Client: Which surface of the target does this nanobody cover? The target is a fungal cyclin-dependent kinase regulatory subunit.

Target sequence: MHAFILLLEIFGGKVDPGTMSHVPITQRKQLQNDILEYRDSIVYSDKYTDDYFEYRHVILPKPLAKYVLTDRLMTDEEWRGIGIQQSLGWEHYMIHAPEPHVIMFRREKNYTEKYLMMRKGKQTINVQ

Starting nanobody: EVQLVESGGGLVQAGGSLRLSCVASGITVSKRFMAWYRQPPGNERDWVATIAGSNTFYADSVKGRFTVSRDNAKNTLYLQMNSLEPEDTATYYCWDFGSRIWGQGTLVTVSS

Predicted complex (target, then binder):
Amino acid sequence: MHAFILLLEIFGGKVDPGTMSHVPITQRKQLQNDILEYRDSIVYSDKYTDDYFEYRHVILPKPLAKYVLTDRLMTDEEWRGIGIQQSLGWEHYMIHAPEPHVIMFRREKNYTEKYLMMRKGKQTINVQ
Amino acid sequence: EVQLVESGGGLVQAGGSLRLSCVASGITVSKRFMAWYRQPPGNERDWVATIAGSNTFYADSVKGRFTVSRDNAKNTLYLQMNSLEPEDTATYYCWDFGSRIWGQGTLVTVSS
Repeated sequence: MHAFILLLEIFGGKVDPGTMSHVPITQRKQLQNDILEYRDSIVYSDKYTDDYFEYRHVILPKPLAKYVLTDRLMTDEEWRGIGIQQSLGWEHYMIHAPEPHVIMFRREKNYTEKYLMMRKGKQTINVQ
Repeated sequence: EVQLVESGGGLVQAGGSLRLSCVASGITVSKRFMAWYRQPPGNERDWVATIAGSNTFYADSVKGRFTVSRDNAKNTLYLQMNSLEPEDTATYYCWDFGSRIWGQGTLVTVSS
């Protein structure tokens, strides 16, 4: 059974499964299996805000945490590629080195409202 | 504008306890990713404790002795420090990861 949880975070569009290009070729099969086994153990925090951004953090279980980059921020495709699935606009913005398995995200404040209104006005499903 | 204001520092005997407070304005502390750091005299800032949603994390040197918490009604982050040791002497800082704002710090001195 394939889990398609990576597919349904956004309305009217296909969810980007990301990339494994940052993962050694010899480990990519294992990563696929780890995503299938541990994706339901990923914890997605509630959102919080300041004047400019909304924020969320994601806590990875140990089997997925070993694929996290610790020397640079992950791209959208890279963190999707290790099993994190959330709507458009989130960026990995900071690393907390003592707890690298807790991934910190931010995006433009009111992004969902702006994005939803654009989709209604244009009726486009390929905004990505 | 985001401001963090620490208080509760002071002189305490080894083995004693203190509770530090960090009152926030410009943000709501609820569910937020925030931390305590400390800077011993003449040294770099060291991570002490982090609170992220309902999860807490501690540096090995303070595990079992320090507890980070928050009071959402007072918009305040706390650090309860028990079994204090002279090595805990430092200026303690509150930090908000999102806004990247530090507080001004509060000095804790632990005498032997």

Consultant: It covers a face of β-strands carrying His57, Val102 and Met104, along with the loops around Asp46, Tyr48, Met94 and His96. Numbering is sequential along each chain and follows no antibody scheme. The structures and binding outcomes are all predictions, with no measured affinities behind them.

Client: What does the first trial, p.Lys31Thr in CDR1, do?

Consultant: It is predicted to destabilize the complex substantially. The binder's Lys31 lies against target Asp46 and forms a salt bridge with it, whereas threonine only grazes target Tyr48. Losing both reach and positive charge probably explains the cost.

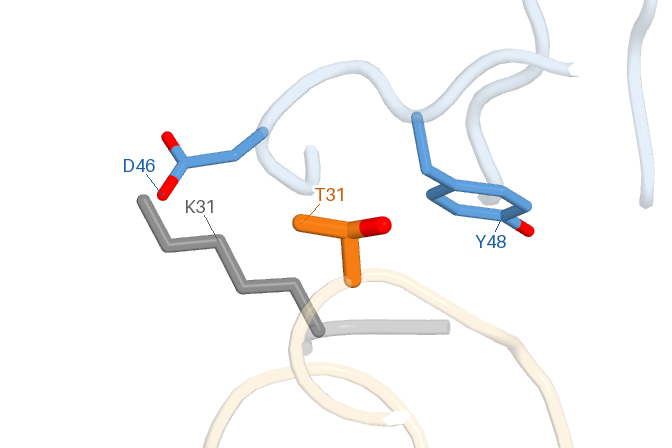
The p.Lys31Thr site near target Asp46 and Tyr48, with the old side chain gray, the new one orange and target residues blue. Only one of the repeated predictions is pictured each time, with dashes for its possible hydrogen bonds; a bond that most other predictions lack is treated as absent in the text.

Client: And p.Phe33Ala, in the same loop?

Consultant: The calculation strongly disfavors it. Phe33 rests on the target's His57, His96, Val102 and Met104, and with alanine the binder cannot be placed reliably. A lone methyl group may cover too little of this largely nonpolar patch.

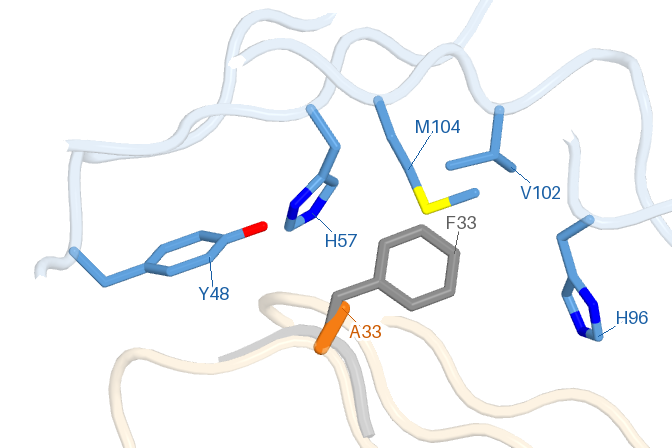
The p.Phe33Ala variant laid onto the earlier pose, near target His57, His96, Val102 and Met104.

Client: How does p.Arg32Tyr fare?

Consultant: This variant is expected to be a much weaker binder. Arg32 in CDR1 lies along target Tyr48 and hydrogen-bonds to the backbone of target Thr49. The tyrosine variant has no trustworthy pose, perhaps because a rigid ring cannot reproduce arginine's flexible stem and hydrogen-bonding tip.

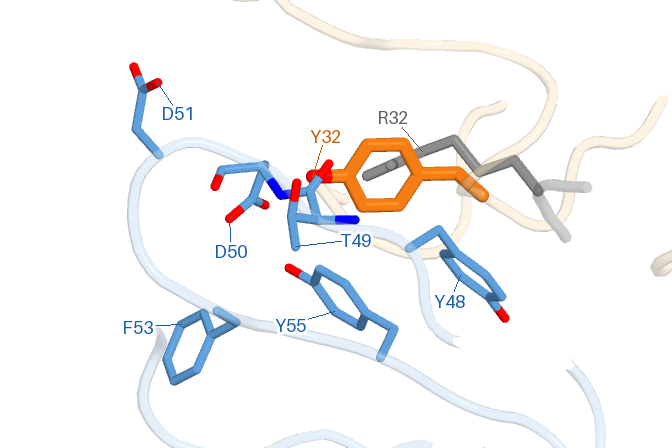
The p.Arg32Tyr variant laid onto the earlier pose, near target Tyr48, Thr49 and Asp50.

Client: What about p.Thr50Ala in CDR2?

Consultant: That is computed to be highly unfavorable. Thr50 both touches target His96 and hydrogen-bonds to it. Alanine has no hydroxyl and less bulk, either of which could matter, and the variant's position on the target becomes uncertain.

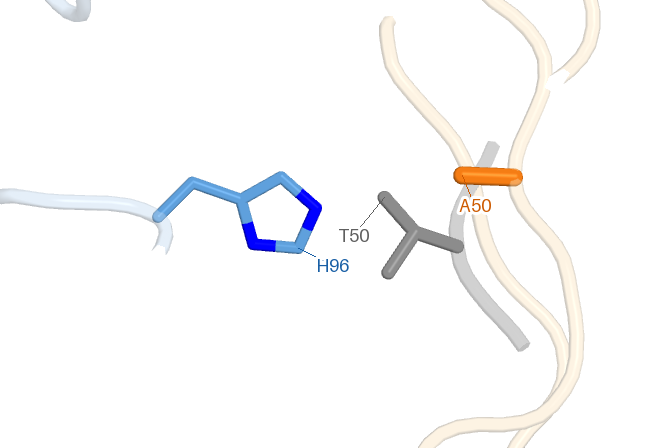
The p.Thr50Ala site beside target His96.

Client: What happens with p.Arg100Phe in CDR3?

Consultant: A large destabilization of the complex is predicted. Arg100 hydrogen-bonds to the backbone of target Tyr93 and leans on target Met94. Phenylalanine could suit a methionine neighbor, but its side chain cannot donate that bond, which may be why no dependable pose emerges.

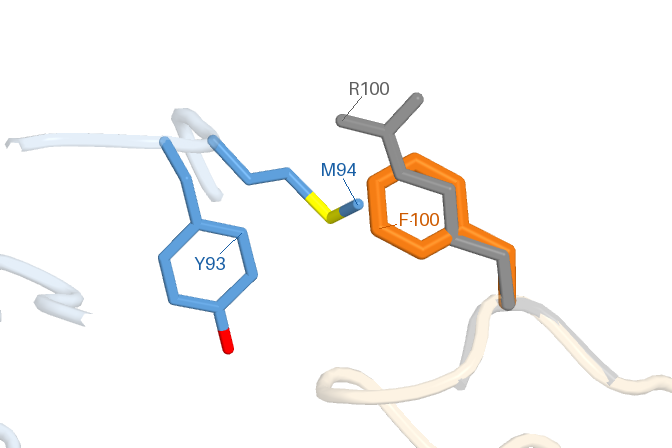
The p.Arg100Phe variant laid onto the earlier pose, near target Tyr93 and Met94.

Client: And p.Ala52Gly in CDR2?

Consultant: It is heavily disfavored by the calculation. The methyl of Ala52 sits against target His57, and the glycine variant has no well-defined placement. Removing the methyl plausibly leaves a gap and also loosens the backbone.

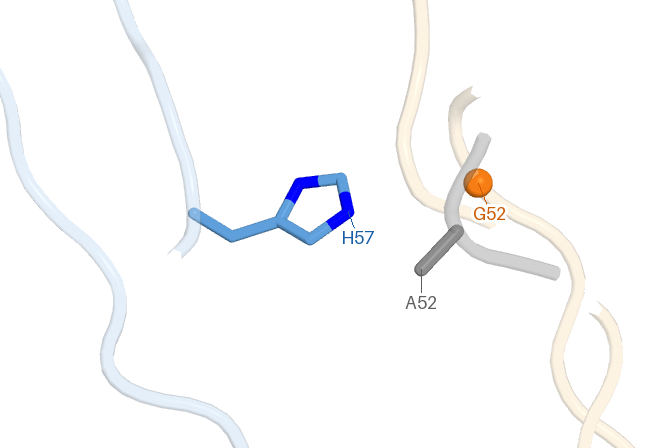
The p.Ala52Gly site beside target His57.

Client: How does p.Ser30Arg in CDR1 turn out?

Consultant: The calculation favors it, so it enters the working design, against which the following trials are compared. Ser30 only brushes target Tyr48, and Arg30 has no persistent contact with the target, so the contacts do not explain the gain. Elsewhere in this model, the binder's framework residue Trp47 hydrogen-bonds to target His96.

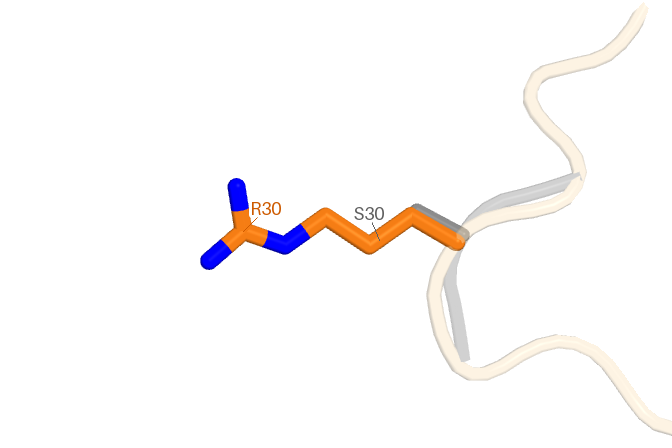
The p.Ser30Arg site, with no target residue close enough to be drawn.

Client: With Arg30 in place, what does p.Gly98Asn do?

Consultant: It is expected to make a far weaker binder. Gly98 in CDR3 hydrogen-bonds through its backbone to target Tyr55. Asn98 instead rests against Tyr55 and bonds to target Tyr93. Meanwhile, the binder loses the Trp47 bond to target His96, the Trp95 contact with target Met94 and the Arg100 bond to the Tyr93 backbone. Making room for a side chain seems to unsettle the surrounding interface.

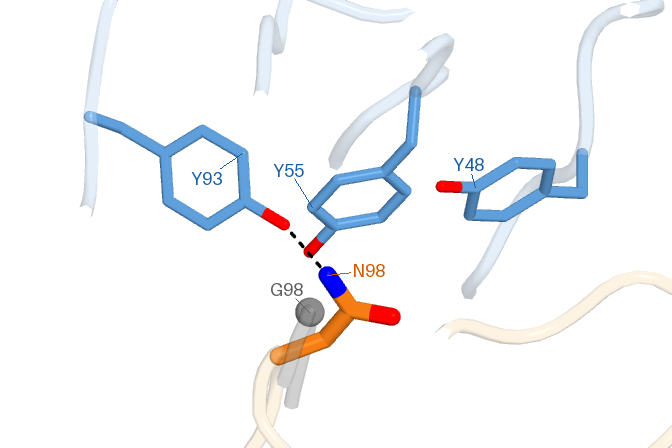
The p.Gly98Asn site near target Tyr48, Tyr55 and Tyr93.

Client: What is the outcome for p.Phe57Leu in CDR2?

Consultant: The mutation is computed to be very unfavorable. The binder's Phe57 spans target Glu99 and Val102, while leucine keeps only Glu99. Both side chains are hydrophobic, so the ring's length and flat face are likely what count.

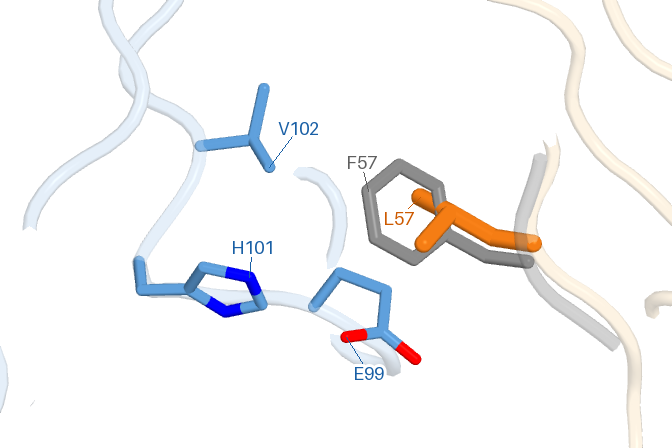
The p.Phe57Leu site near target Glu99, His101 and Val102.

Client: Back at position 52, what about p.Ala52Phe?

Consultant: This is predicted to destabilize the complex greatly. Where alanine touches just target His57, phenylalanine also reaches Ile59 and Val102. However, the binder's Asn55 loses Ile59, its Phe57 loses Val102, and its Trp47 no longer bonds to target His96. The new ring appears to gain its contacts by displacing its neighbors.

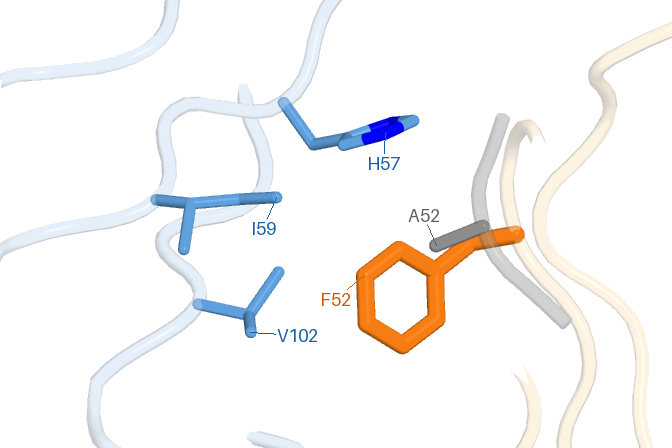
The p.Ala52Phe site near target His57, Ile59 and Val102.

Client: And p.Phe33Asn?

Consultant: A much weaker binder is expected. In the working design, Phe33 contacts target His96, Val102 and Met104, and with asparagine the docking is unreliable. A polar amide is probably a poor partner for valine and methionine, since it would shed water with little compensation.

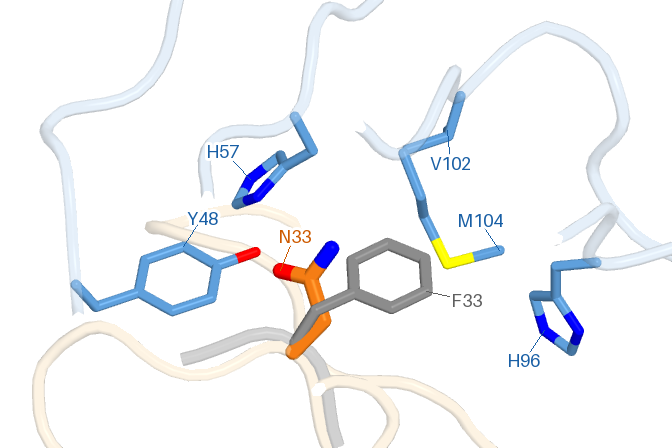
The p.Phe33Asn variant laid onto the earlier pose, near target His96, Val102 and Met104.

Client: How does p.Gly53Leu in CDR2 compare?

Consultant: The calculation disfavors it by a wide margin. Gly53 skims target His57, whereas leucine reaches target Val43 and Ser45. At the same time, target His96 loses its hydrogen bond with the binder's Trp47 and its packing against Thr50. The added bulk may tilt the binder away from that histidine.

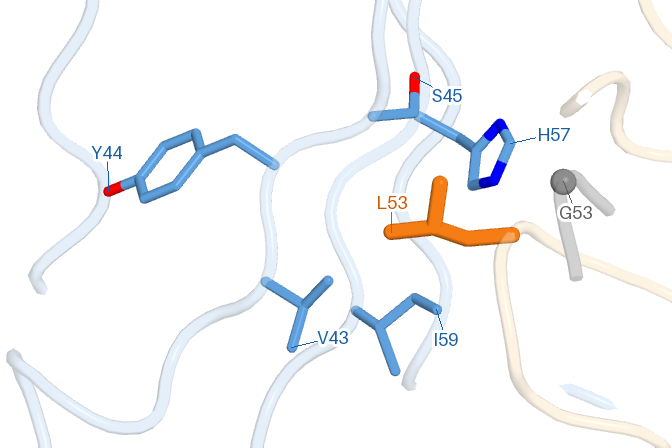
The p.Gly53Leu site near target Val43, Ser45 and His57.

Client: What does p.Ala52Leu give?

Consultant: It is computed to be strongly unfavorable. Alanine's contact with target His57 gives way to a variant with no credible pose. As with phenylalanine, the side chain is probably too big for the space.

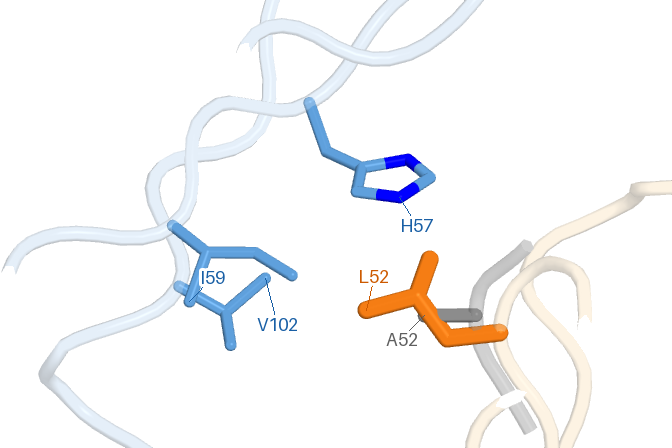
The p.Ala52Leu site near target His57, Ile59 and Val102.

Client: And p.Ala52Thr?

Consultant: Here the prediction is a sharply destabilized complex. Threonine keeps alanine's contact with target His57 and adds a hydrogen bond to it, so the contacts alone do not account for the result. Given the other substitutions here, even a small branched side chain may be too much.

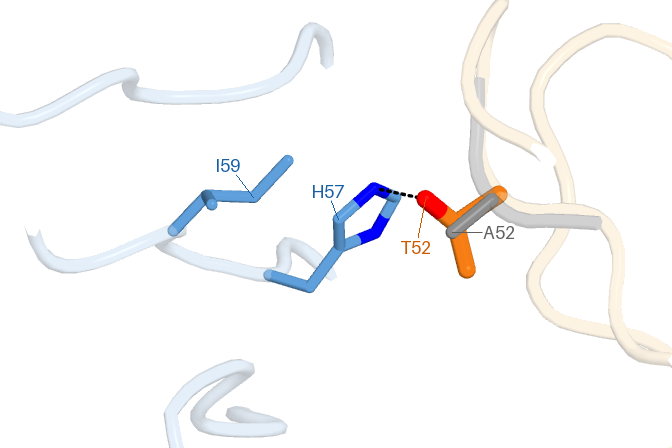
The p.Ala52Thr site near target His57 and Ile59.

Client: What comes of p.Gly53His?

Consultant: The variant is expected to be a considerably weaker binder. Like glycine, histidine makes only glancing contact with target His57, and it also grazes target Asp46. That explains little, though the loop may need a backbone shape that glycine adopts more easily.

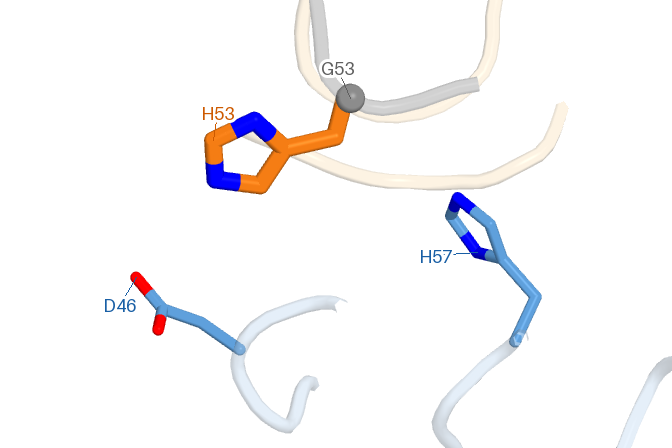
The p.Gly53His site near target Asp46 and His57.

Client: And p.Gly53Arg?

Consultant: It is strongly disfavored by the calculation. Glycine sits lightly beside target His57, while the arginine variant cannot be positioned with any certainty. Nonpolar, aromatic and charged replacements all fare poorly, suggesting that having a side chain here is itself the difficulty.

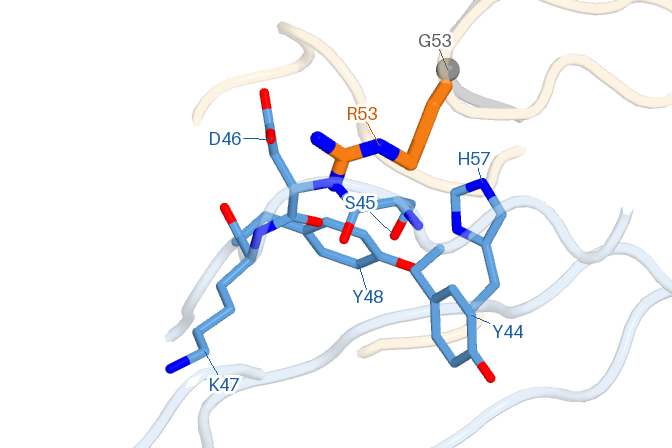
The p.Gly53Arg variant laid onto the earlier pose, near target Ser45, Asp46 and His57.

Client: What about p.Phe33Val?

Consultant: This mutation is predicted to stabilize the complex, and it joins the working design. Phenylalanine contacts target His96, Val102 and Met104, whereas valine keeps Met104 and settles against His57. An aromatic ring therefore seems unnecessary. Valine may supply the nonpolar bulk that alanine and asparagine lack while fitting more easily than phenylalanine.

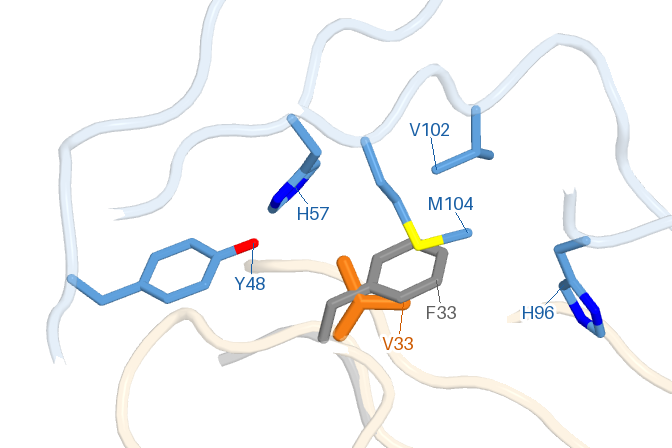
The p.Phe33Val site near target His57, His96, Val102 and Met104.

Client: Which design is best overall?

Consultant: The one carrying p.Ser30Arg and p.Phe33Val. It is expected to be a stronger binder than the starting nanobody, and its interface is modelled with confidence.

Final sequence: EVQLVESGGGLVQAGGSLRLSCVASGITVRKRVMAWYRQPPGNERDWVATIAGSNTFYADSVKGRFTVSRDNAKNTLYLQMNSLEPEDTATYYCWDFGSRIWGQGTLVTVSS

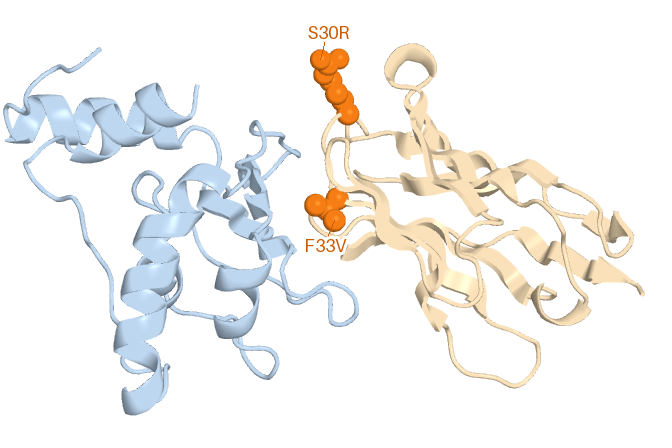
The whole final complex, with the target pale blue, the binder pale orange and the side chains changed by p.Ser30Arg and p.Phe33Val as orange spheres.

Client: So what does this target want from a binder?

Consultant: Over the strands, the predictions favor closely fitted nonpolar side chains: a compact Val33 against target His57 and Met104, a small Ala52 against His57, and an aromatic Phe57 across Glu99, His101 and Val102. The binder's Trp47, Trp95 and Phe97 cover the region around target Met94 and His96, although no trial changes them.

Around that core, they favor polar partners: Lys31 for target Asp46, Arg32 for the Thr49 backbone, Thr50 for His96 and Arg100 for the Tyr93 backbone. Arginine is also preferred over serine at binder position 30, for reasons that remain unclear.

The calculations argue against replacing the glycines at binder positions 53 and 98, making position 52 larger or smaller, or putting a tiny or polar residue at 33. They also caution against seeking new contacts at the expense of existing ones, particularly those with target His96.